The binder covers an acidic face of TusB, a sulfur transfer complex subunit from Pasteurellaceae, where a carboxylate-rich helix and loop flank a hydrophobic patch. Binding is not measured experimentally; all structures and outcomes are computational predictions.

Target sequence: MLYTFSQAVYDKNELNRYFQYMNEDDAVVLWQDGVLLAIKETDLLAESKAPIYVLDTDVQARGLVDLINDNWLISSDDLTELTNEVTPQFAL

Starting binder, a 120-residue nanobody: QVQLVESGGGLVQAGGSLRLSCAASGSISRIRLMGWYRQAPGKQREVVATSWTERVTNYADSVKGRFTISRDNDKNTVDLQMNNLKPEDTADYYCRARIEGRSGEEVVYWGQGTQVTVSS

Modelled complex:
């Protein structure tokens, strides 16, 4: 399953529940305001079983390049490829 | 049926390099996630590097900048270039792939493992 997070703030209990259900065959995308989770929820994301991806243009637009794990950055083209490969999608 | 065959493991001095290769063969419609896992003695198996596509990859923090995964969808292979090896990289390395068969069912396959030993 592809989990896409578009918001800066989520209910913590719901957020924890999503990450508990994930496995290594899922993927996480942080985009739009969701890129802020990469600095607000570092411990949660560090423990994620699913790989974490963050859209580079949304990071750049918010001036966060120096604050976010470089290993997680993907382009818009990479995001398109990922959405074709990881199904179903769950938008949050 | 699908088989994953690994190669390239061995003994290497700290600071050295190795290249692991994994080839998938058999009845394959599409390969989804493909990558490398490792297990050191007395530890749980952990992810090293995975690839959803030839471009969309993921690395464990401990290998970032030192290891490079490369995937060839035409050859159904995934390679792991391991540079600047450290004693803590010593482990059994396993290829894993999630593969869609011709019936549309996705199955996870594991290779037999290849041993990497890094001496100080």
């Amino acid at each position: 399953m592809l989990y896409t997070f578009s918001q800066a703030v989520y209910d913590k209990n719901e957020l924890n529940r999503y990450f508990q259900y994930m496995n290594e065959d899922d993927a996480v995308v942080l985009w739009q305001d969701g890129v802020l989770l990469a600095i607000k929820e570092t411990d949660l994301l560090a423990e994620s079983k699913a790989p974490i991806y963050v859209l580079d243009t949304d990071v750049q637009a918010r001036g966060l390049v120096d604050l976010i794990n470089d290993n997680w950055l993907i382009s818009s083209d990479d995001l398109t490829e990922l959405t074709n490969e990881v199904t179903p999608q769950f938008a949050l | 049926q699908v088989q994953l065959v690994e190669s390239g493991g061995g003994l290497v001095q700290a600071g050295g390099s190795l290249r692991l290769s994994c080839a998938a063969s058999g009845s394959i419609s599409r390969i989804r996630l493909m990558g490398w896992y490792r297990q050191a003695p007395g530890k749980q198996r952990e992810v090293v590097a995975t690839s959803w596509t030839e471009r969309v990859t993921n690395y464990a923090d401990s290998v970032k900048g030192r290891f490079t995964i490369s995937r060839d969808n035409d050859k159904n292979t995934v390679d792991l270039q391991m540079n600047n090896l450290k004693p803590e990289d010593t482990a059994d390395y396993y290829c894993r792939a999630r593969i869609e068969g011709r019936s549309g069912e996705e199955v996870v396959y594991w290779g037999q493992g290849t041993q990497v030993t890094v001496s100080s």

Numbering is sequential along each chain and follows no antibody scheme. The target's helix presents D78, E81 and E85, its loop presents E24 and D25, and the patch includes Y53, L82 and V86. The binder's CDR2 packs on the patch through W52 and V56. Arginines pair with the surrounding target acids: R30 and R32 with E85, R55 with D78 and E81, R96 with E24 and D25, and R98 with D25.

Each variant alters the incumbent, the best design so far, and is compared with it.

## Variant 1: L33I/V56M

L33I/V56M likely makes a poorer binder than the incumbent, the starting design. In CDR1, isoleucine only grazes target E24 and D25, as leucine does. In CDR2, methionine extends valine's packing on target Y53 and D78 to I74 and L82. However, hydrogen bonds from binder T53 to target E81 and from the binder Y59 backbone to target N71 disappear, which may outweigh the added packing.

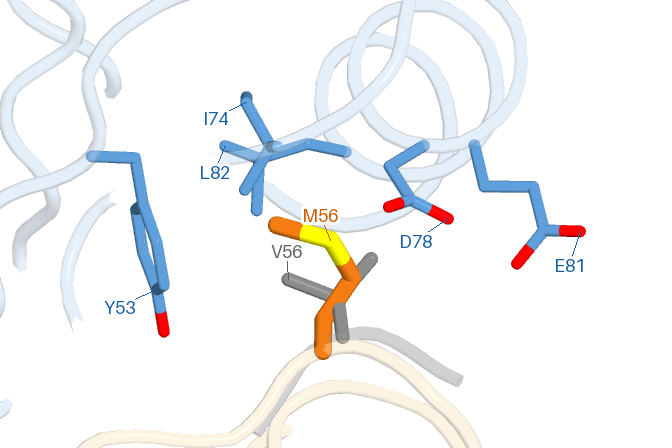
V56M near target Y53, I74, D78, E81 and L82, with the old side chain gray, the new one orange and target residues blue. Dashes in these pictures mark polar contacts in a single prediction; some don't hold up in repeat predictions, and the text doesn't count them.

## Variant 2: I31A

If I31A is made, binding is likely to be comparable. This CDR1 isoleucine only brushes target E85, and alanine makes no steady contact, so the larger side chain seems to contribute little. The incumbent stays.

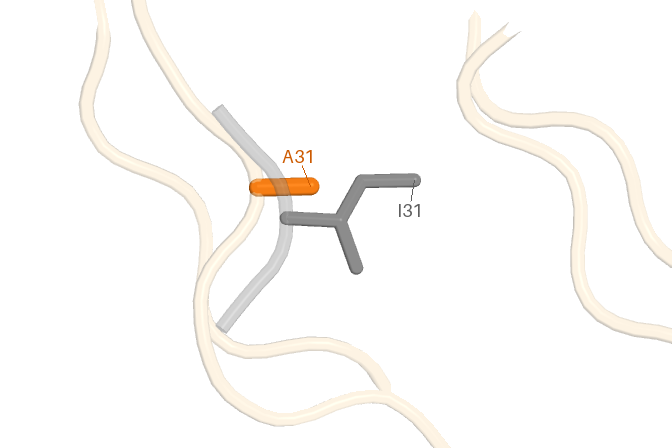
I31A, with no target residue close enough to show.

## Variant 3: R32I

R32I is predicted to be unfavorable for binding. Isoleucine cannot replace the CDR1 arginine's salt bridge to target E85 and hardly reaches that residue. Binder R30 gains a hydrogen bond to the E85 backbone, apparently too little compensation, and binder Y59 loses its bond to target N71.

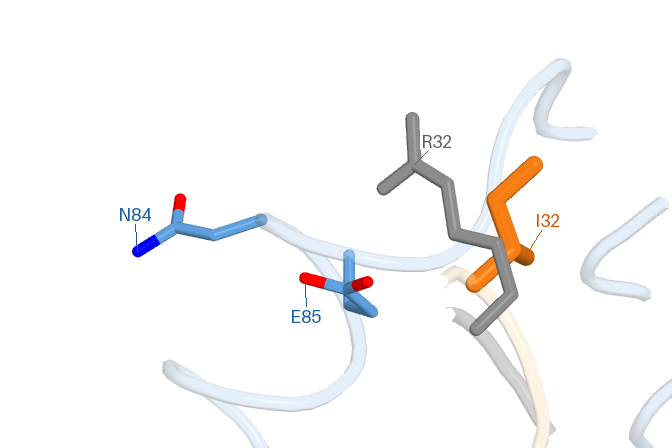
R32I near target N84 and E85.

## Variant 4: T53V

The predicted outcome of T53V is a loss of binding. The binder's CDR2 threonine packs on target E81 and hydrogen-bonds to it. Valine, similar in shape but lacking the hydroxyl, packs on target E81 and E85 without that bond. Binder Y59 also loses its bond to target N71, so the modest packing gain may not cover the polar losses.

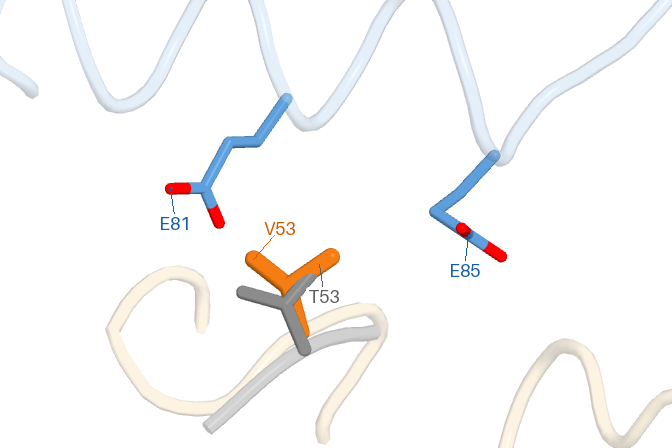
T53V beside target E81 and E85.

## Variant 5: N58H

With N58H, the binder is expected to bind more tightly. Both side chains at this CDR2 position pack on target P51, but the flat imidazole may fit the proline ring better. Binder T53 also gains packing on target E85, and framework D61 gains a hydrogen bond to target N71. N58H is carried forward.

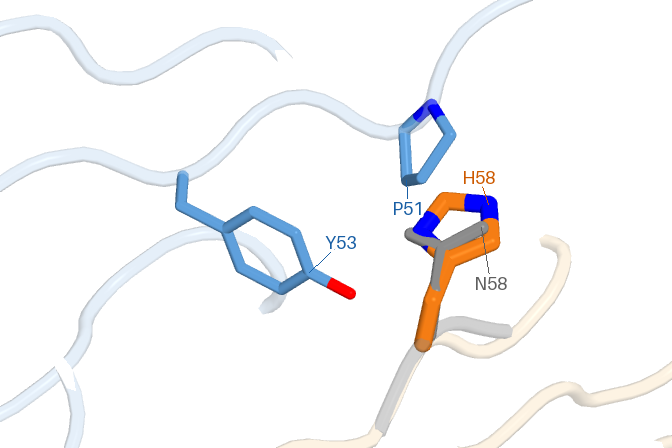
N58H beside target P51 and Y53.

## Variant 6: V56I/T57M

For V56I/T57M, the prediction is reduced binding. Isoleucine adds target E81 and L82 to valine's contacts with Y53 and D78, while methionine, like threonine, only skims target Y53. Binder R55 stops packing on target E81. Broader contact at position 56 again brings no predicted gain, though the two changes cannot be separated.

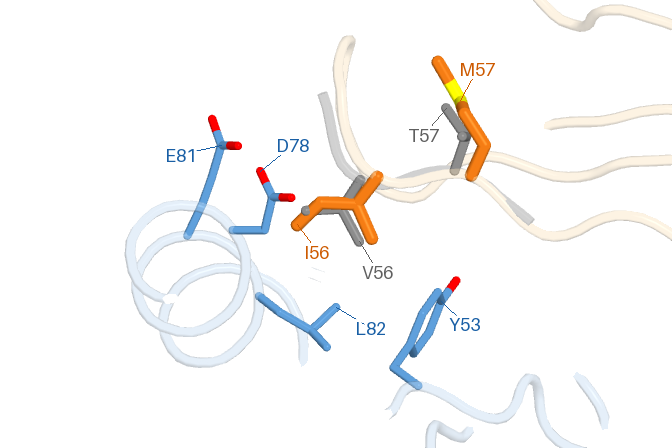
V56I/T57M near target Y53, D78, E81 and L82.

## Variant 7: R32L/T53R

R32L/T53R likely makes a far poorer binder than the incumbent. No reliable binding pose emerges, so new contacts are unknown. The changes remove both the R32 salt bridge to target E85 and the threonine hydroxyl that bonds to target E81. Arginine might seem suited to these acids, but could be too bulky at binder position 53.

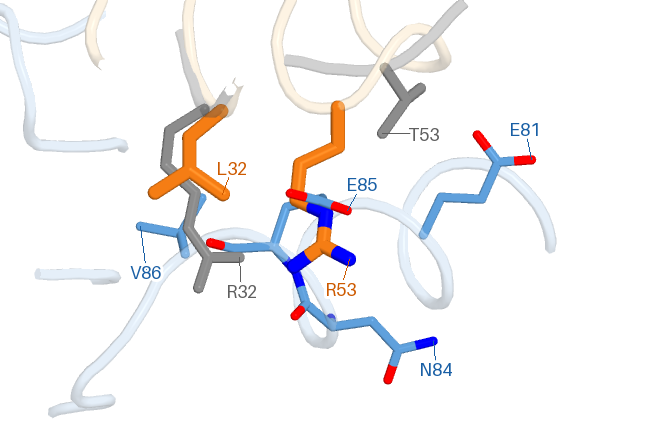
R32L/T53R overlaid on the earlier design's pose, near target E81, N84, E85 and V86.

## Variant 8: L33H

If L33H is made, binding is likely to be better. Leucine scarcely meets the target's acidic loop, whereas histidine hydrogen-bonds to D25 and to the E24 backbone. A polar ring plausibly suits these acceptors better than a hydrocarbon does. Elsewhere, binder D61 gains a hydrogen bond to target N69, and binder W52 loses its packing on target A27. L33H joins N58H in the incumbent.

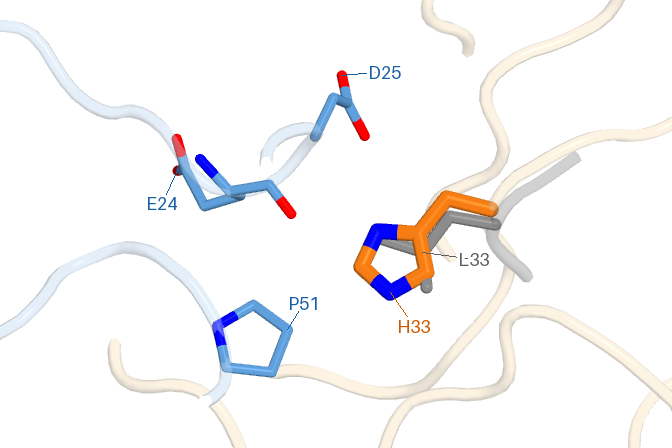
L33H beside target E24, D25 and P51.

## Variant 9: R32N/T53I

R32N/T53I is predicted to be favorable for binding. Asparagine gives up the arginine's salt bridge and hydrogen bond to target E85, and binder R30 loses its salt bridge there too. Isoleucine lacks threonine's bond to target E81, but keeps the packing on E85 and adds a backbone hydrogen bond to it.

Binder W52 trades packing on target Y53 for a hydrogen bond. Binder E54 gains a backbone bond to target E81 despite their like charges, while binder R55 stops packing on E81. These shifts suggest that CDR2 settles differently against the helix, with backbone bonds offsetting the lost charge pairs. Neither change can be credited alone, and both are kept.

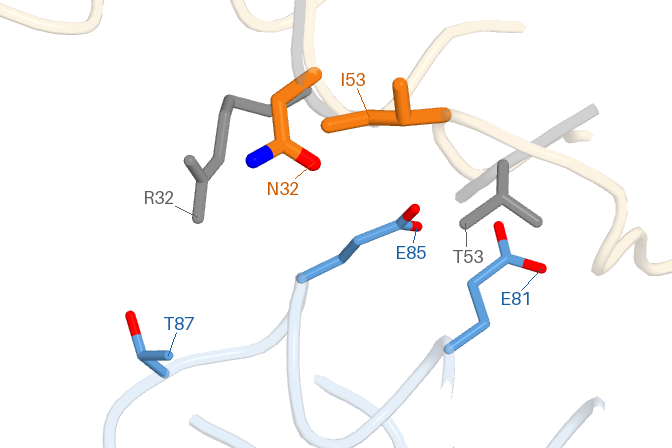
R32N/T53I near target E81, E85 and T87.

## Variant 10: T57L

The predicted outcome of T57L is a large loss of binding. In the incumbent, the backbone of binder T57 hydrogen-bonds to target Y53; with leucine, the complex cannot be modelled with confidence. Leucine has the same backbone groups, so threonine may act indirectly, its branched, polar side chain helping to shape CDR2.

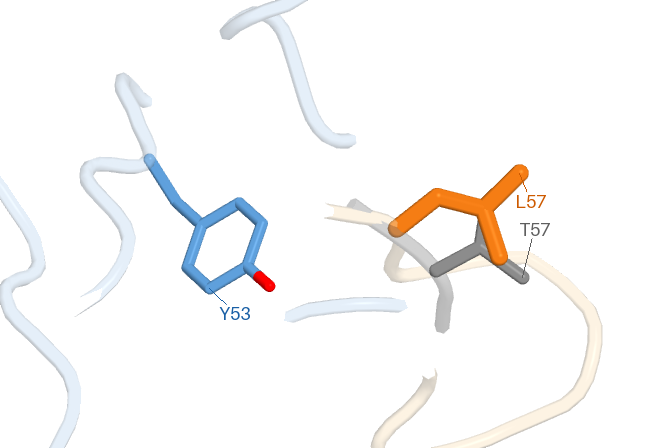
T57L near target Y53.

## Variant 11: R96H

With R96H, the binder is expected to bind far less tightly. This CDR3 arginine forms a salt bridge with target D25, and the histidine variant has no dependable pose. Shorter and mostly uncharged, histidine probably cannot sustain that pairing.

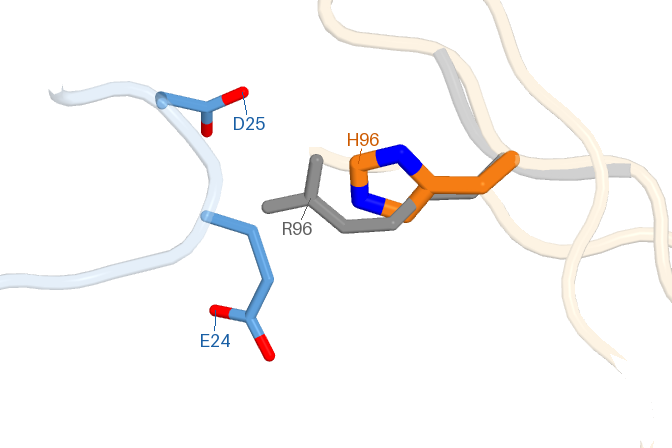
R96H overlaid on the earlier design's pose, near target E24 and D25.

## Variant 12: I53L/R96I

For I53L/R96I, the prediction is greatly reduced binding, with the binder's placement uncertain. Leucine moves the branch point of the side chain that packs on target E85, and isoleucine removes the charge paired with target D25. Given R96H, the loss of arginine could suffice, leaving the effect of I53L unresolved.

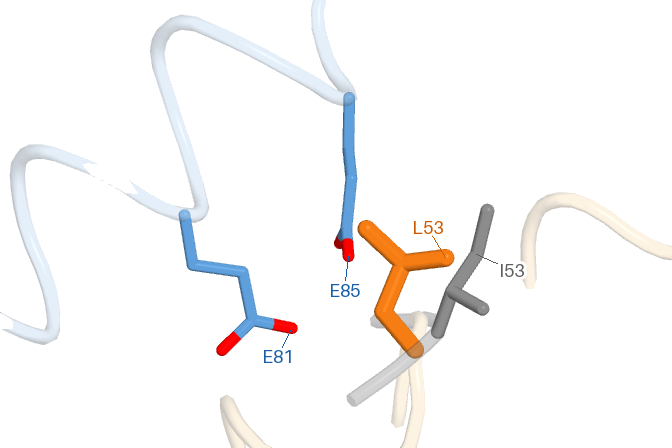
I53L overlaid on the earlier design's pose, near target E81 and E85.

## Variant 13: T57G

T57G likely makes a far poorer binder than the incumbent. The pose shifts, and glycine makes no steady contact in place of the backbone bond to target Y53. Binder H33, W52 and I53 lose hydrogen bonds to target D25, Y53 and E85, respectively. Binder W52 now packs on target E85, and binder I53 on target Y53. Glycine's flexibility may let CDR2 slip out of register.

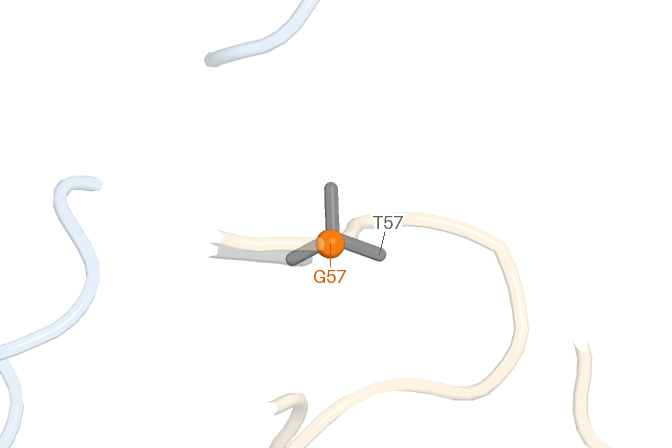
T57G with the old binder overlaid on the new pose, and no target residue close enough to show.

## Variant 14: T57Y

If T57Y is made, binding is likely to be much poorer. No convincing pose remains to show whether the backbone bond to target Y53 survives. Tyrosine offers a hydroxyl, but on a large ring, so the result is consistent with a need for threonine's compact, branched shape.

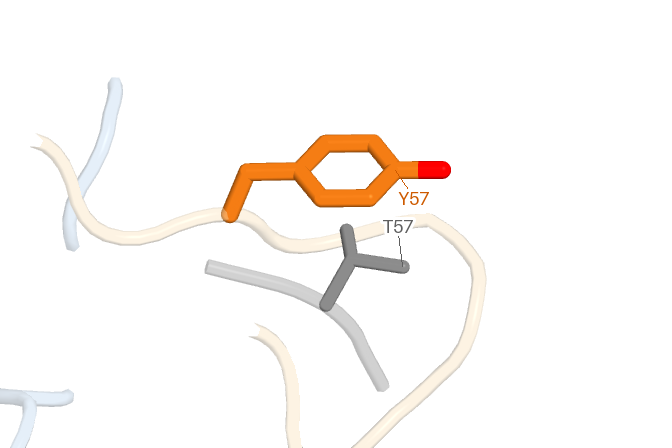
T57Y, with no target residue within range of the view.

## Variant 15: R96Q

R96Q is predicted to be highly unfavorable for binding and yields no trustworthy pose. Glutamine can donate hydrogen bonds but cannot form arginine's salt bridge with target D25. Together with R96H, this suggests that polarity is insufficient without arginine's charge and reach.

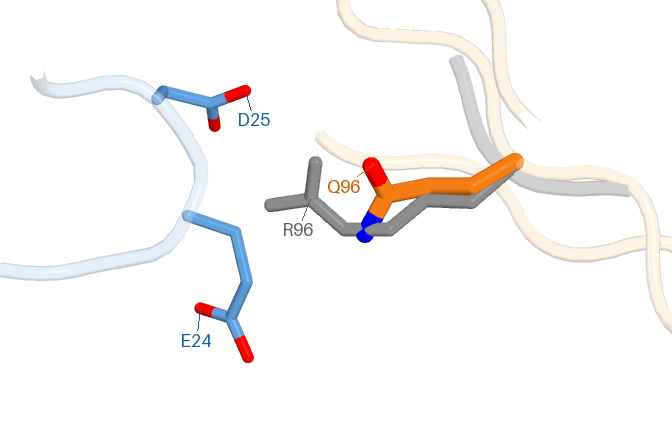
R96Q overlaid on the earlier design's pose, near target E24 and D25.

## Variant 16: I53R/E54N

The predicted outcome of I53R/E54N is a large loss of binding, with no well-defined complex. In the incumbent, binder I53 packs on target E85, while binder E54 packs on target E81 and bonds through its backbone to both. The changes should improve charge complementarity, yet may disturb this close fit. Their separate effects are unknown.

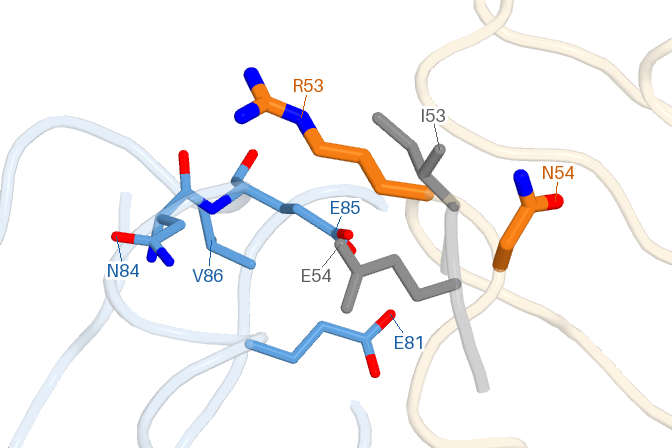
I53R/E54N overlaid on the earlier design's pose, near target E81, N84, E85 and V86.

## Variant 17: E54V

With E54V, the binder is expected to bind far less tightly, and its pose is unreliable. Valine removes a negative charge close to target E81 and E85, which might have been expected to help. The contacts do not explain the result, though glutamate may better support the loop shape that presents its backbone to those acids.

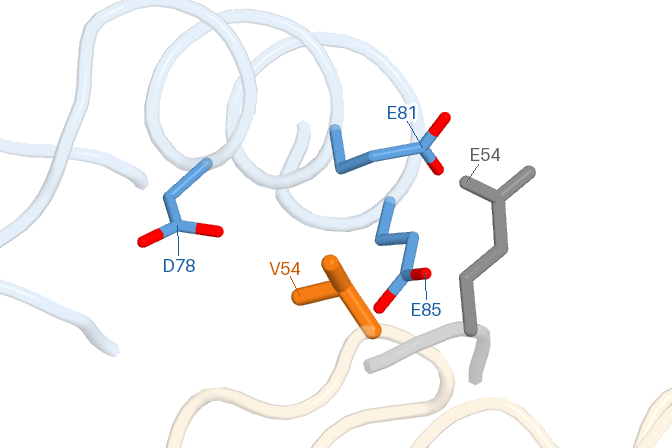
E54V near target D78, E81 and E85.

## Variant 18: V56S

For V56S, the prediction is greatly reduced binding, without a credible pose. In the incumbent, binder V56 packs on target Y53, D78, E81 and L82, and its backbone bonds to E81. Small, polar serine probably leaves this partly hydrophobic site underfilled.

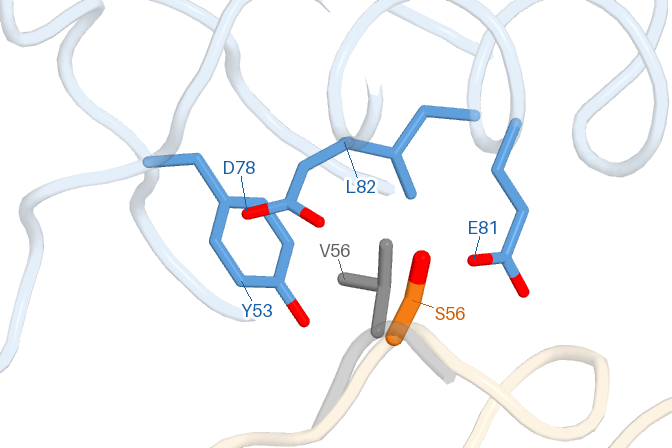
V56S overlaid on the earlier design's pose, near target Y53, D78, E81 and L82.

## Variant 19: H33L/V56I

H33L/V56I likely makes a far poorer binder than the incumbent. Restoring leucine removes histidine's hydrogen bonds to target E24 and D25. Isoleucine packs on the same four target residues as valine but lacks its backbone bond to E81. Binder E54 also loses its bond to target E81, and binder W52 its packing on target D25, while framework K64 gains a hydrogen bond to target N71. Variant 8 suggests that losing histidine explains part of the decline.

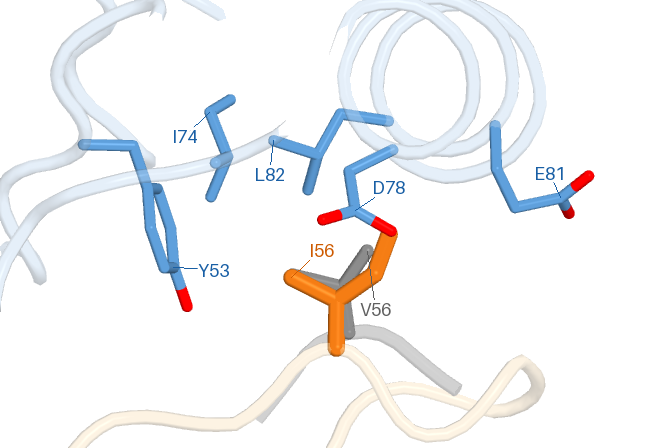
V56I near target Y53, I74, D78, E81 and L82.

## Final design

The best design is variant 9, carrying R32N/L33H/T53I/N58H. It is predicted to bind far better than the starting nanobody, and its interface is modelled with confidence.

Final sequence: QVQLVESGGGLVQAGGSLRLSCAASGSISRINHMGWYRQAPGKQREVVATSWIERVTHYADSVKGRFTISRDNDKNTVDLQMNNLKPEDTADYYCRARIEGRSGEEVVYWGQGTQVTVSS

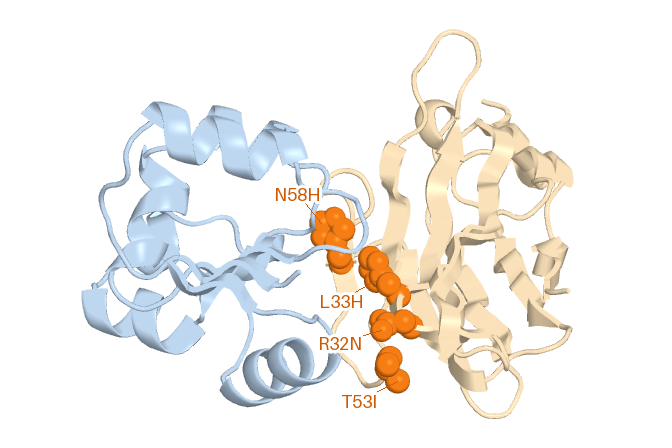
The final complex, with the target pale blue, the binder pale orange and side chains that differ from the start as orange spheres.

At the target's E24/D25 loop, the predictions favor hydrogen bonding and positive charge, supplied by binder H33 and R96 alongside the untested R98. Aliphatic residues at 33 and replacements for R96 are best avoided.

Along the target's helix and hydrophobic patch, they favor a closely fitted CDR2. Binder W52 and V56 provide packing, R55 pairs with target D78, and the backbone of residues 53 to 57 bonds to target E81, E85 and Y53. The preferred side chains are isoleucine at 53 (together with N32), glutamate at 54, valine at 56, threonine at 57 and histidine at 58, against target P51.

The predictions disfavor resizing binder V56, replacing T57, or matching charges without regard to fit. Despite the acidic surface, every variant that places arginine at binder position 53 or removes E54 is predicted to bind much more weakly.